# Reading a Binding Surface Through Its Substitutions

A phenylalanine sits in a loop of this target, with a proline just before it and a glycine just after. An aromatic ring like that offers a broad nonpolar surface, so it is a good place to start reading the site. The target is a nuclear transport factor 2 family protein from Actinomycetes, and the binder is a small protein of three helices.

Target sequence: MFRMTQYPAPADVAVRFIKAWGSQDMDAVAGLLAEDVTFESPRMKVHGAESTLATLGEFSQVVTGIDVLAVLGDDRQAMIMYDMATGPFGTLRVVDHLIVENGKIKADSIVFDTYELRKAQEG

Starting binder sequence: EEVSPEEMARIFAEIKSMSEEEQRRLVAEFAELRRRGPAGRTPKERRIFQLGTARFLMRLAGL

A model of the two together, with the target as the first chain:
């Protein structure tokens, strides 16, 4: 059997991605994105590595800490649940669903509760 | 430490009242404070950091 270079498992990619993003290491984040990545949140959809990287860079500005609670995955995808601290605005619990091909993120879809933020806006 | 719900609403309202230019200045000041770290921040600087964090948090939430 020939030895082949192995890509990291999608679960490992997920952990690297969230930790890099949460520490604002956008060069590391860029290295994990496919050129044609799609990013989706409840409020927006973005296509392409350049636009996704810009969006993730902006979102990373709120983060003062990351606590990974769980990561599960198979050969092609991962789900990662984490708490992100937002300084004086408390903690958001977020889940990313990642599709990973050849060690690169092809799709990232996030879910989190916006109720308290929407309530504060209504004010 | 954590802002109250009433405080959060006031901060969000302040962000919504800012022009694009005011927000650009806020973002620049926020970035500098983030680079410097929390030590020795004045009350004005702590308010700028709160506003900057809120500005990006609102964008994350689609507000």

The phenylalanine is the target's F89. In the starting model, the binder meets it with V3, M8 and I11 from its first segment and with T53, A54 and L57 from helix 3. Farther along, the binder's L57, A61 and L63 lie against the target's L117, while its R34 reaches the target's Q24 and V63.

The structures are predicted, and each effect on binding is likewise a computed judgement, drawn from how a structure prediction model rated the interface; nothing here was measured. Each candidate below is compared with the template, the best design so far. Try to guess each answer before reading it.

## Q50→R + A54→K

Both positions are on the binder's helix 3. Q50 only grazes the target's P88 and F89, while A54 sits directly against F89. What happens when both become long and positively charged?

Result: the modelled interaction gets much weaker, and the template stays. The model finds no confident placement for either new side chain, so there are no contacts to compare. A likely reason is that a charged lysine suits the nonpolar face of F89 less well than a small alanine.

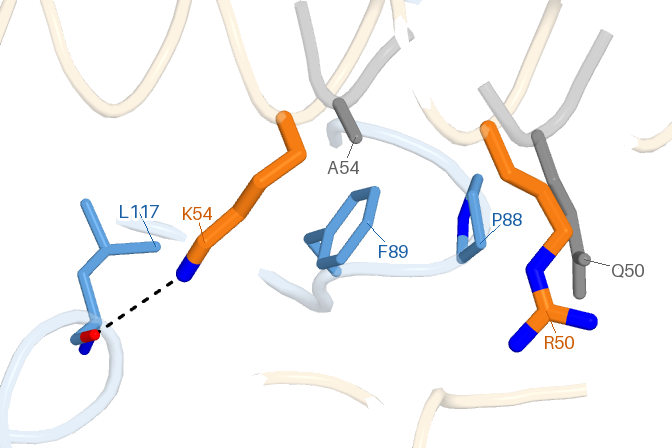
Binder substitutions A54→K and Q50→R near target residues P88, F89 and L117, with the old side chains gray, the new ones orange and the target's residues blue. In every panel, a dashed line is a polar contact in that particular model; only those that persist from model to model count as bonds in the text.

## E2→L + A9→M + R34→I

E2, in the binder's leading loop, touches the target's P88 and G90. A9, on helix 1, touches A120. R34, on helix 2, hydrogen-bonds through its side chain to Q24 and to the backbone of V63. Can three nonpolar side chains do these jobs?

Result: the predicted interaction becomes much weaker, so the template is unchanged. None of the new side chains is confidently placed. Isoleucine cannot form the side-chain hydrogen bonds that R34 makes, which may be part of the cause, though the three substitutions are not separated.

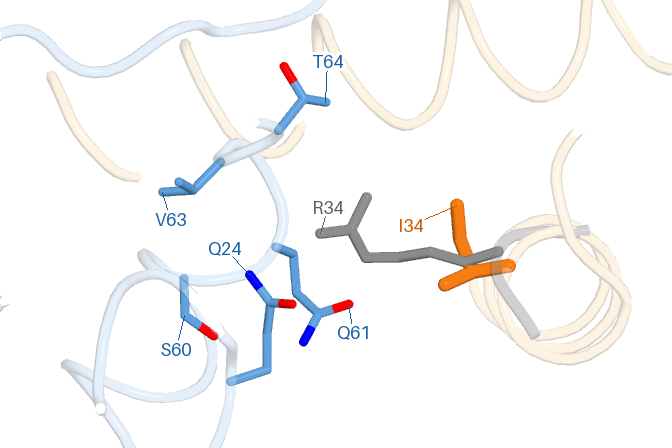
Binder substitution R34→I, laid onto the earlier design's pose, near target residues Q24, S60, Q61, V63 and T64.

## A54→N + L57→K

Back on helix 3, A54 rests against the target's F89, and L57 touches both F89 and L117. Would polar replacements hold this surface?

Result: again the modelled binding weakens greatly, and the template stays. Neither replacement has a confident position. The probable trouble is polarity, since both new side chains would face nonpolar target residues.

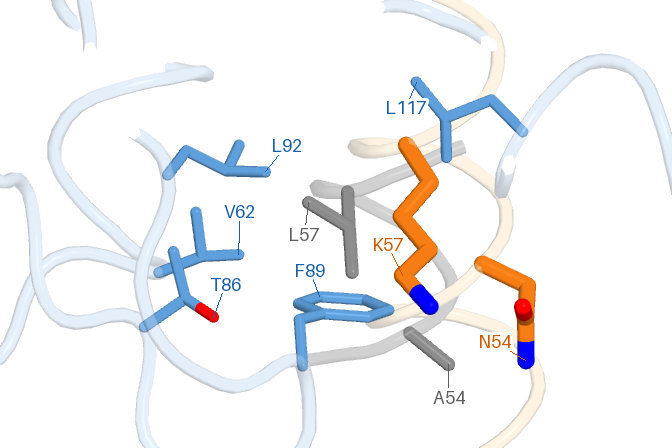
Binder substitutions L57→K and A54→N near target residues V62, T86, F89, L92 and L117.

## V3→L + G62→D

V3 pairs backbone to backbone with the target's P88 and also touches F89. At the other end of the binder, the backbone of G62 hydrogen-bonds to the target's R43. Does a slightly larger side chain at one end, with an acid at the other, help?

Result: the predicted interaction gets weaker, and the template is kept. L3 preserves every contact of V3. D62 now lies against R43, and its backbone bonds to R118 instead. Meanwhile the binder's L57 and A61 lose touch with L117, and this thinner nonpolar contact may explain the drop.

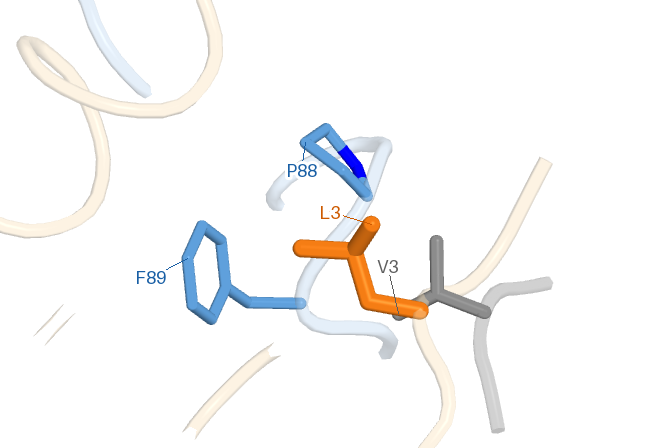
Binder substitution V3→L near target residues P88 and F89.

## F56→I + L60→M

F56 and L60 are both on helix 3. The first touches the target's E58 and Q61; the second touches F59 and F112. What do a smaller side chain and a more flexible one bring?

Result: the modelled interaction gets stronger, and this candidate becomes the template. I56 touches E58, F59 and V62. M60 keeps F59 and F112, adds M84, and its backbone hydrogen-bonds to S41. A plausible reason is a better nonpolar fit, but the pair shares the credit.

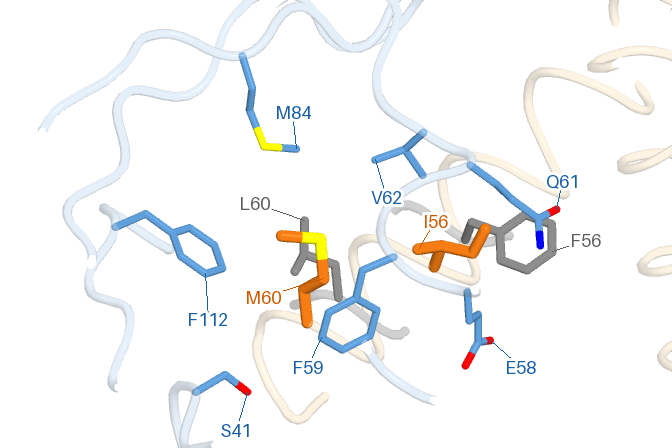
Binder substitutions L60→M and F56→I near target residues S41, E58, F59, Q61, V62, M84 and F112.

## R34→M + L57→K

In the new template, R34's side chain hydrogen-bonds to the target's Q24 and to the backbone of Q61 and V63. L57 still touches F89 and L117. Is methionine's length enough at 34, and can lysine serve at 57?

Result: the predicted interaction falls sharply, leaving the template in place. Neither new side chain is confidently placed. One likely factor is that methionine has arginine's reach but not its hydrogen bonds; the lysine may matter just as much.

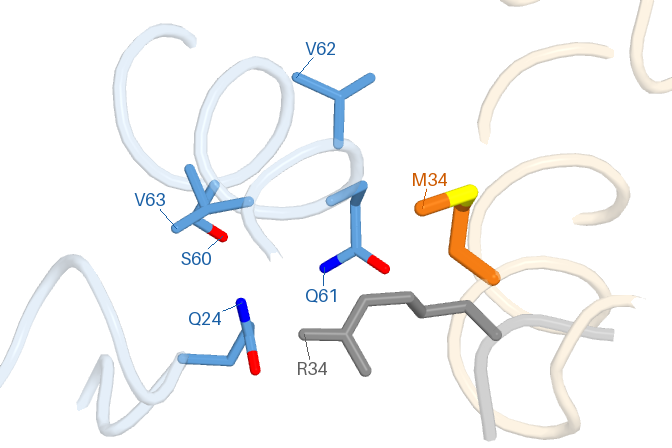
Binder substitution R34→M near target residues Q24, S60, Q61, V62 and V63.

## K16→P + R55→W + L63→K

K16, on helix 1, touches the target's Q121. R55, on helix 3, forms a salt bridge with E58. L63, the last residue, lies against L117, R118 and Q121. How does the interface take a change at all three?

Result: the modelled binding gets weaker, and the template stays. P16 has no steady contact, W55 touches E58 without the salt bridge, and K63 only grazes Q121. Lysine is a doubtful neighbor for the positively charged R118, which may contribute.

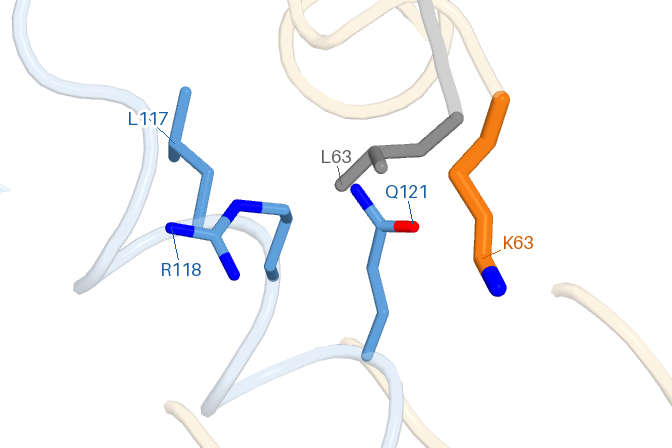
Binder substitution L63→K near target residues L117, R118 and Q121.

## I56→T + L57→I + M60→F

All three are on helix 3. I56 touches the target's E58, F59 and V62; L57 touches F89 and L117; M60 touches F59, M84 and F112, with its backbone bonded to S41. Does reshaping this nonpolar row improve the fit?

Result: the predicted interaction is much weaker, and the template holds. Yet T56 keeps its neighbors, I57 adds V62 and T86, and F60 adds L92 and I110. Only the backbone bond to S41 disappears. The contacts do not account for so large a drop.

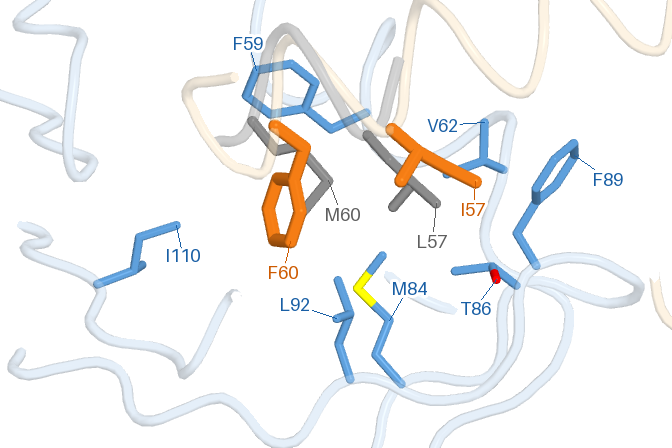
Binder substitutions M60→F and L57→I near target residues F59, V62, M84, T86, F89, L92 and I110.

## K16→E + M60→L + L63→P

K16 touches the target's Q121, M60 reaches F59, M84 and F112, and L63 covers L117, R118 and Q121. What if the charge at 16 is reversed while the two nonpolar side chains change shape?

Result: the modelled interaction weakens greatly, so the template remains. E16 only skims Q121, L60 loses M84 and the backbone bond to S41, and P63 gives up L117. Lost nonpolar contact is a reasonable suspect, without showing which substitution costs most.

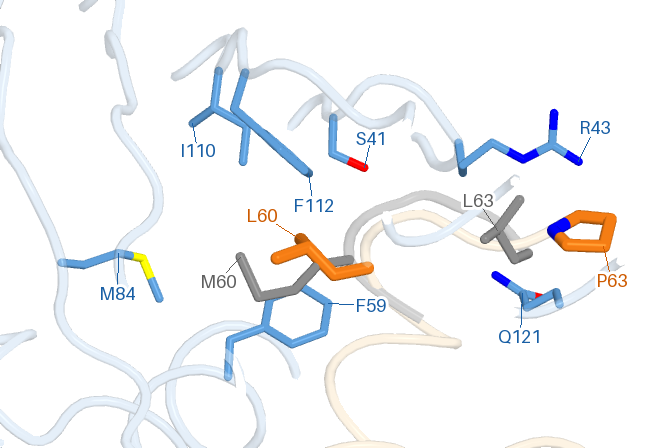
Binder substitutions M60→L and L63→P near target residues S41, R43, F59, M84, I110, F112 and Q121.

## M8→R + M58→R

M8, on helix 1, touches the target's F89 and A120. M58, on helix 3, has no steady contact. Should two methionines give way to two arginines?

Result: the predicted interaction gets stronger, and this candidate is the new template. R8 still lies against F89 and adds a side-chain hydrogen bond to its backbone, while R58 hydrogen-bonds to Q121. Arginine's polar end probably allows these bonds, though the two gains cannot be told apart.

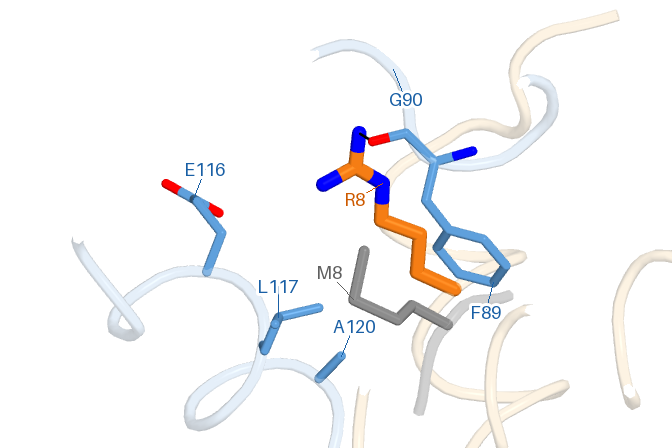
Binder substitution M8→R near target residues F89, G90, E116, L117 and A120.

## A9→R + F30→H + F49→Y

A9 now only grazes the target's A120. F30, on helix 2, touches Q61, and F49, on helix 3, touches P88. Does adding polar character at all three positions pay?

Result: the modelled binding gets stronger again, and the candidate becomes the template. R9 touches A120 and G123, while H30 and Y49 keep their old partners. R55 loses its salt bridge with E58, so not every change is a gain. Arginine's greater length likely explains the added reach at 9, but the credit remains shared.

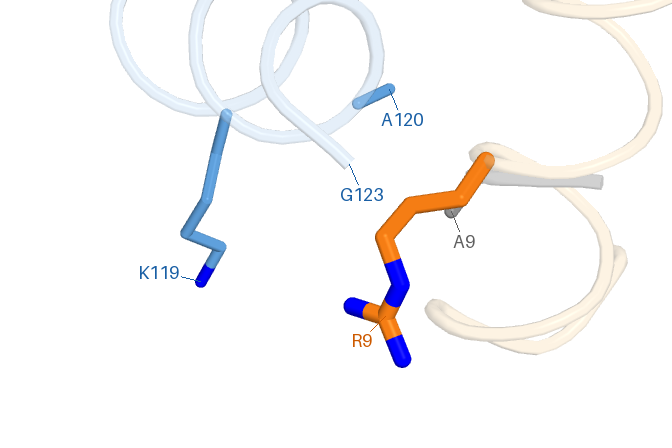
Binder substitution A9→R near target residues K119, A120 and G123.

## E2→Q + L63→F

E2 touches the target's P88 and G90. L63 touches L117, R118 and Q121. Can E2 do without its charge, and does an aromatic ring suit the final position?

Result: the predicted interaction gets weaker, and the template stays. Q2 keeps both contacts. F63 keeps R118 and Q121 but loses L117, and K16 loses its hydrogen bond to the backbone of Q121. The bulkier ring may fit less well beside L117.

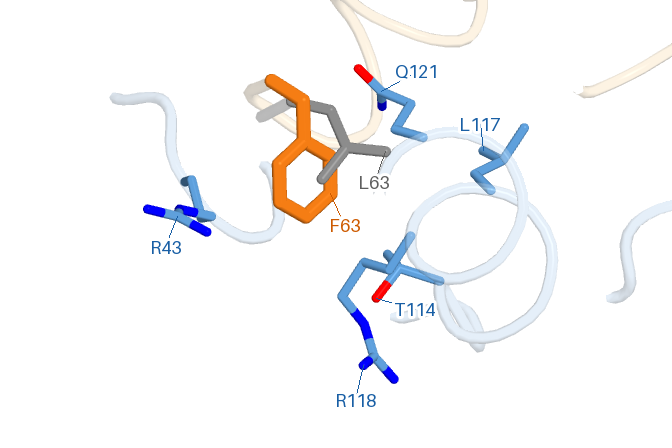
Binder substitution L63→F near target residues R43, T114, L117, R118 and Q121.

## R58→Q + M60→L

R58 hydrogen-bonds to the target's Q121. M60 touches F59, M84, I110 and F112, with its backbone bonded to S41. Are these shorter relatives good enough?

Result: the modelled interaction weakens, and the template is retained. Q58 still bonds to Q121, and L60 keeps everything except M84. Leucine's shorter side chain may explain that lost contact; K16 also loses its bond to Q121's backbone.

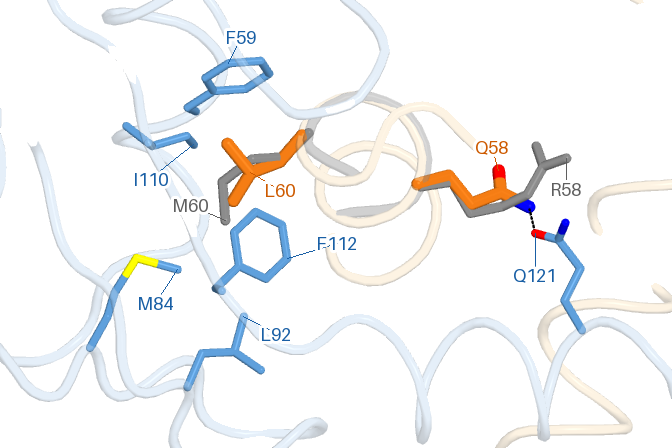
Binder substitutions M60→L and R58→Q near target residues F59, M84, L92, I110, F112 and Q121.

## E1→F + L63→R

E1 only grazes the target's G87 and P88, while L63 touches L117, R118 and Q121. Might an arginine at the end of the binder find an acidic partner?

Result: it does, but the predicted interaction is much weaker and the template stays. R63 forms a salt bridge with the target's E122 and gives up all three former neighbors. F1 merely brushes P88. The new salt bridge probably does not repay the lost nonpolar contact with L117.

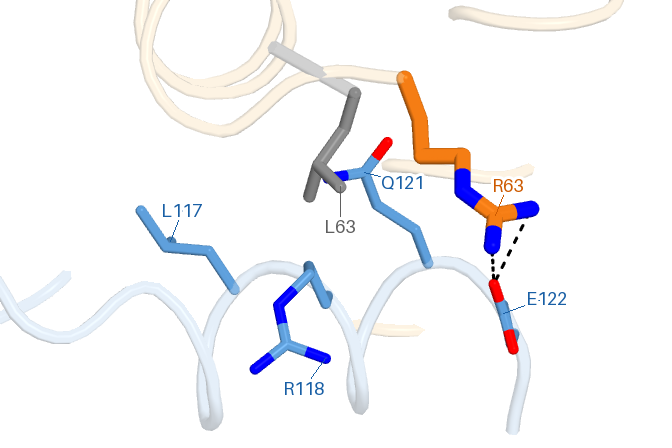
Binder substitution L63→R near target residues L117, R118, Q121 and E122.

## I11→V + R34→K

I11, on helix 1, touches the target's F89. R34 bonds to Q24 and to the backbone of Q61 and V63. How much does the interface notice two conservative swaps?

Result: the modelled interaction holds about level, so the template is not replaced. V11 only skims F89. K34 loses Q24 but still touches Q61 and bonds to V63's backbone. Keeping a positive, hydrogen-bonding side chain at 34 may be what limits the cost.

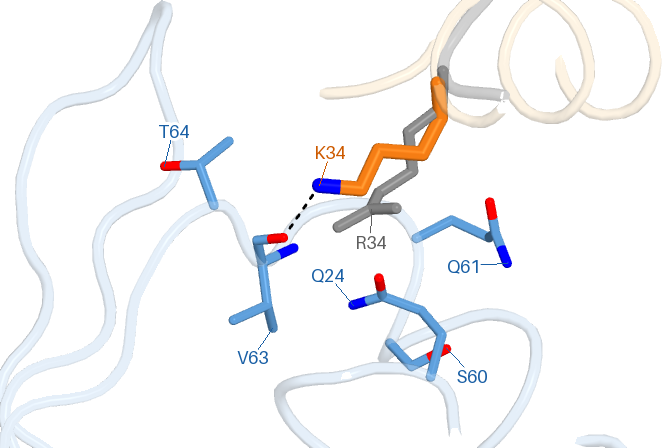
Binder substitution R34→K near target residues Q24, S60, Q61, V63 and T64.

## A31→Q + R59→F

A31, on helix 2, only grazes the target's Q61. R59, on helix 3, touches M44 and F59, hydrogen-bonds to T55 and forms a salt bridge with E58. Can an aromatic ring replace that arginine?

Result: the predicted interaction gets weaker, and the template stays. Q31 makes fuller contact with Q61. The binder's new F59 still touches the target's M44, E58 and F59, but an uncharged ring cannot keep the salt bridge or the hydrogen bond, a likely source of the loss.

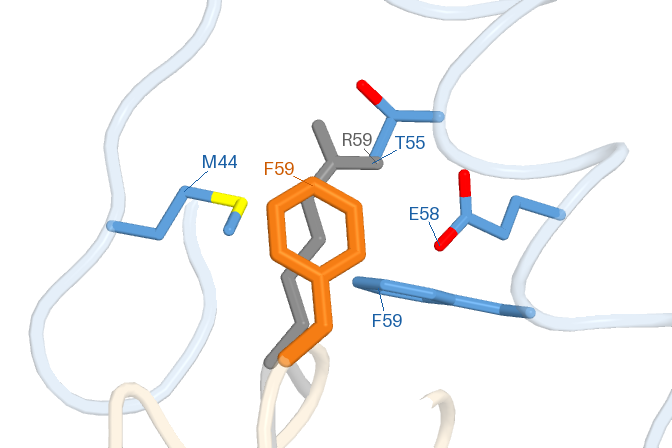
Binder substitution R59→F near target residues M44, T55, E58 and F59.

## R8→K + A31→T + T53→N

R8 touches the target's F89 and bonds to its backbone, A31 grazes Q61, and T53 touches V62 and F89. Is lysine equivalent to arginine here, with two small polar changes beside it?

Result: the modelled binding gets weaker, and the template stands. N53 keeps its contacts and adds a side-chain bond to T86's backbone, and T31 still only grazes Q61. K8 touches F89 without the hydrogen bond, so charge alone may not replace arginine there.

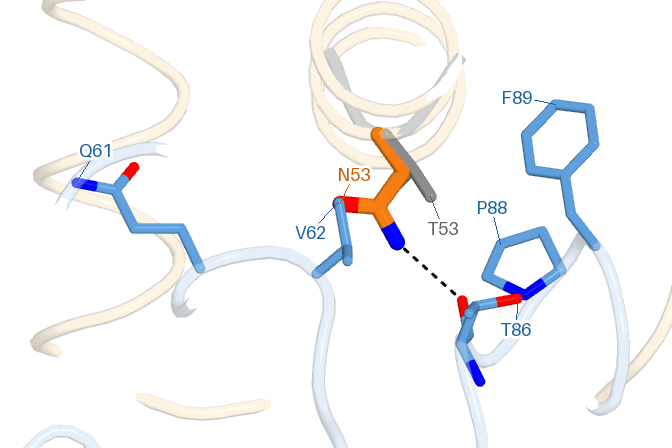
Binder substitution T53→N near target residues Q61, V62, T86, P88 and F89.

## The final design

The overall best is the template set by A9→R + F30→H + F49→Y, which also carries F56→I, L60→M, M8→R and M58→R. Its predicted interaction is far stronger than the starting design's.

Final binder sequence: EEVSPEERRRIFAEIKSMSEEEQRRLVAEHAELRRRGPAGRTPKERRIYQLGTARILRRMAGL

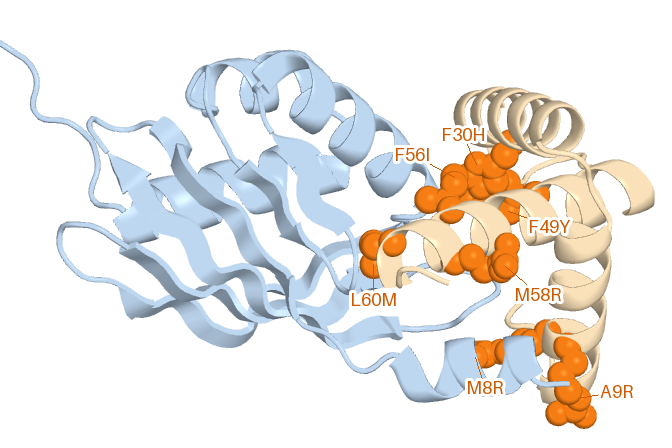
The whole final complex, with the target pale blue, the binder pale orange and the side chains that differ from the start shown as orange spheres.

## What this target wants from a binder

The predictions favor a nonpolar center with polar contacts around it. Around the target's F89, they favor a small alanine at binder position 54 and leucine at 57. Polar or charged replacements at these positions appear only in much weaker candidates, though always in company. Position 11 seems to tolerate either isoleucine or valine.

Methionine at 60 suits the pocket formed by the target's F59, M84, I110 and F112. Leucine and phenylalanine there both come with weaker predictions, again alongside other changes. Leucine at 63 belongs beside L117: lysine, proline, phenylalanine and arginine all accompany losses.

Around this center, position 34 wants a positive side chain that can hydrogen-bond near Q24, Q61 and V63. Lysine roughly holds level, whereas the candidates with isoleucine or methionine fall far. Arginine at 59 suits E58 and T55, and arginine at 8 combines contact with F89 and a bond to its backbone. Arginines at 9 and 58 arrive in improved candidates, but their separate worth is unknown.

What to avoid, then, is polarity against F89 and L117, and the loss of hydrogen-bonding side chains at the rim. A final caution is that more contacts do not guarantee a stronger prediction, as the reshaped row at 56, 57 and 60 shows.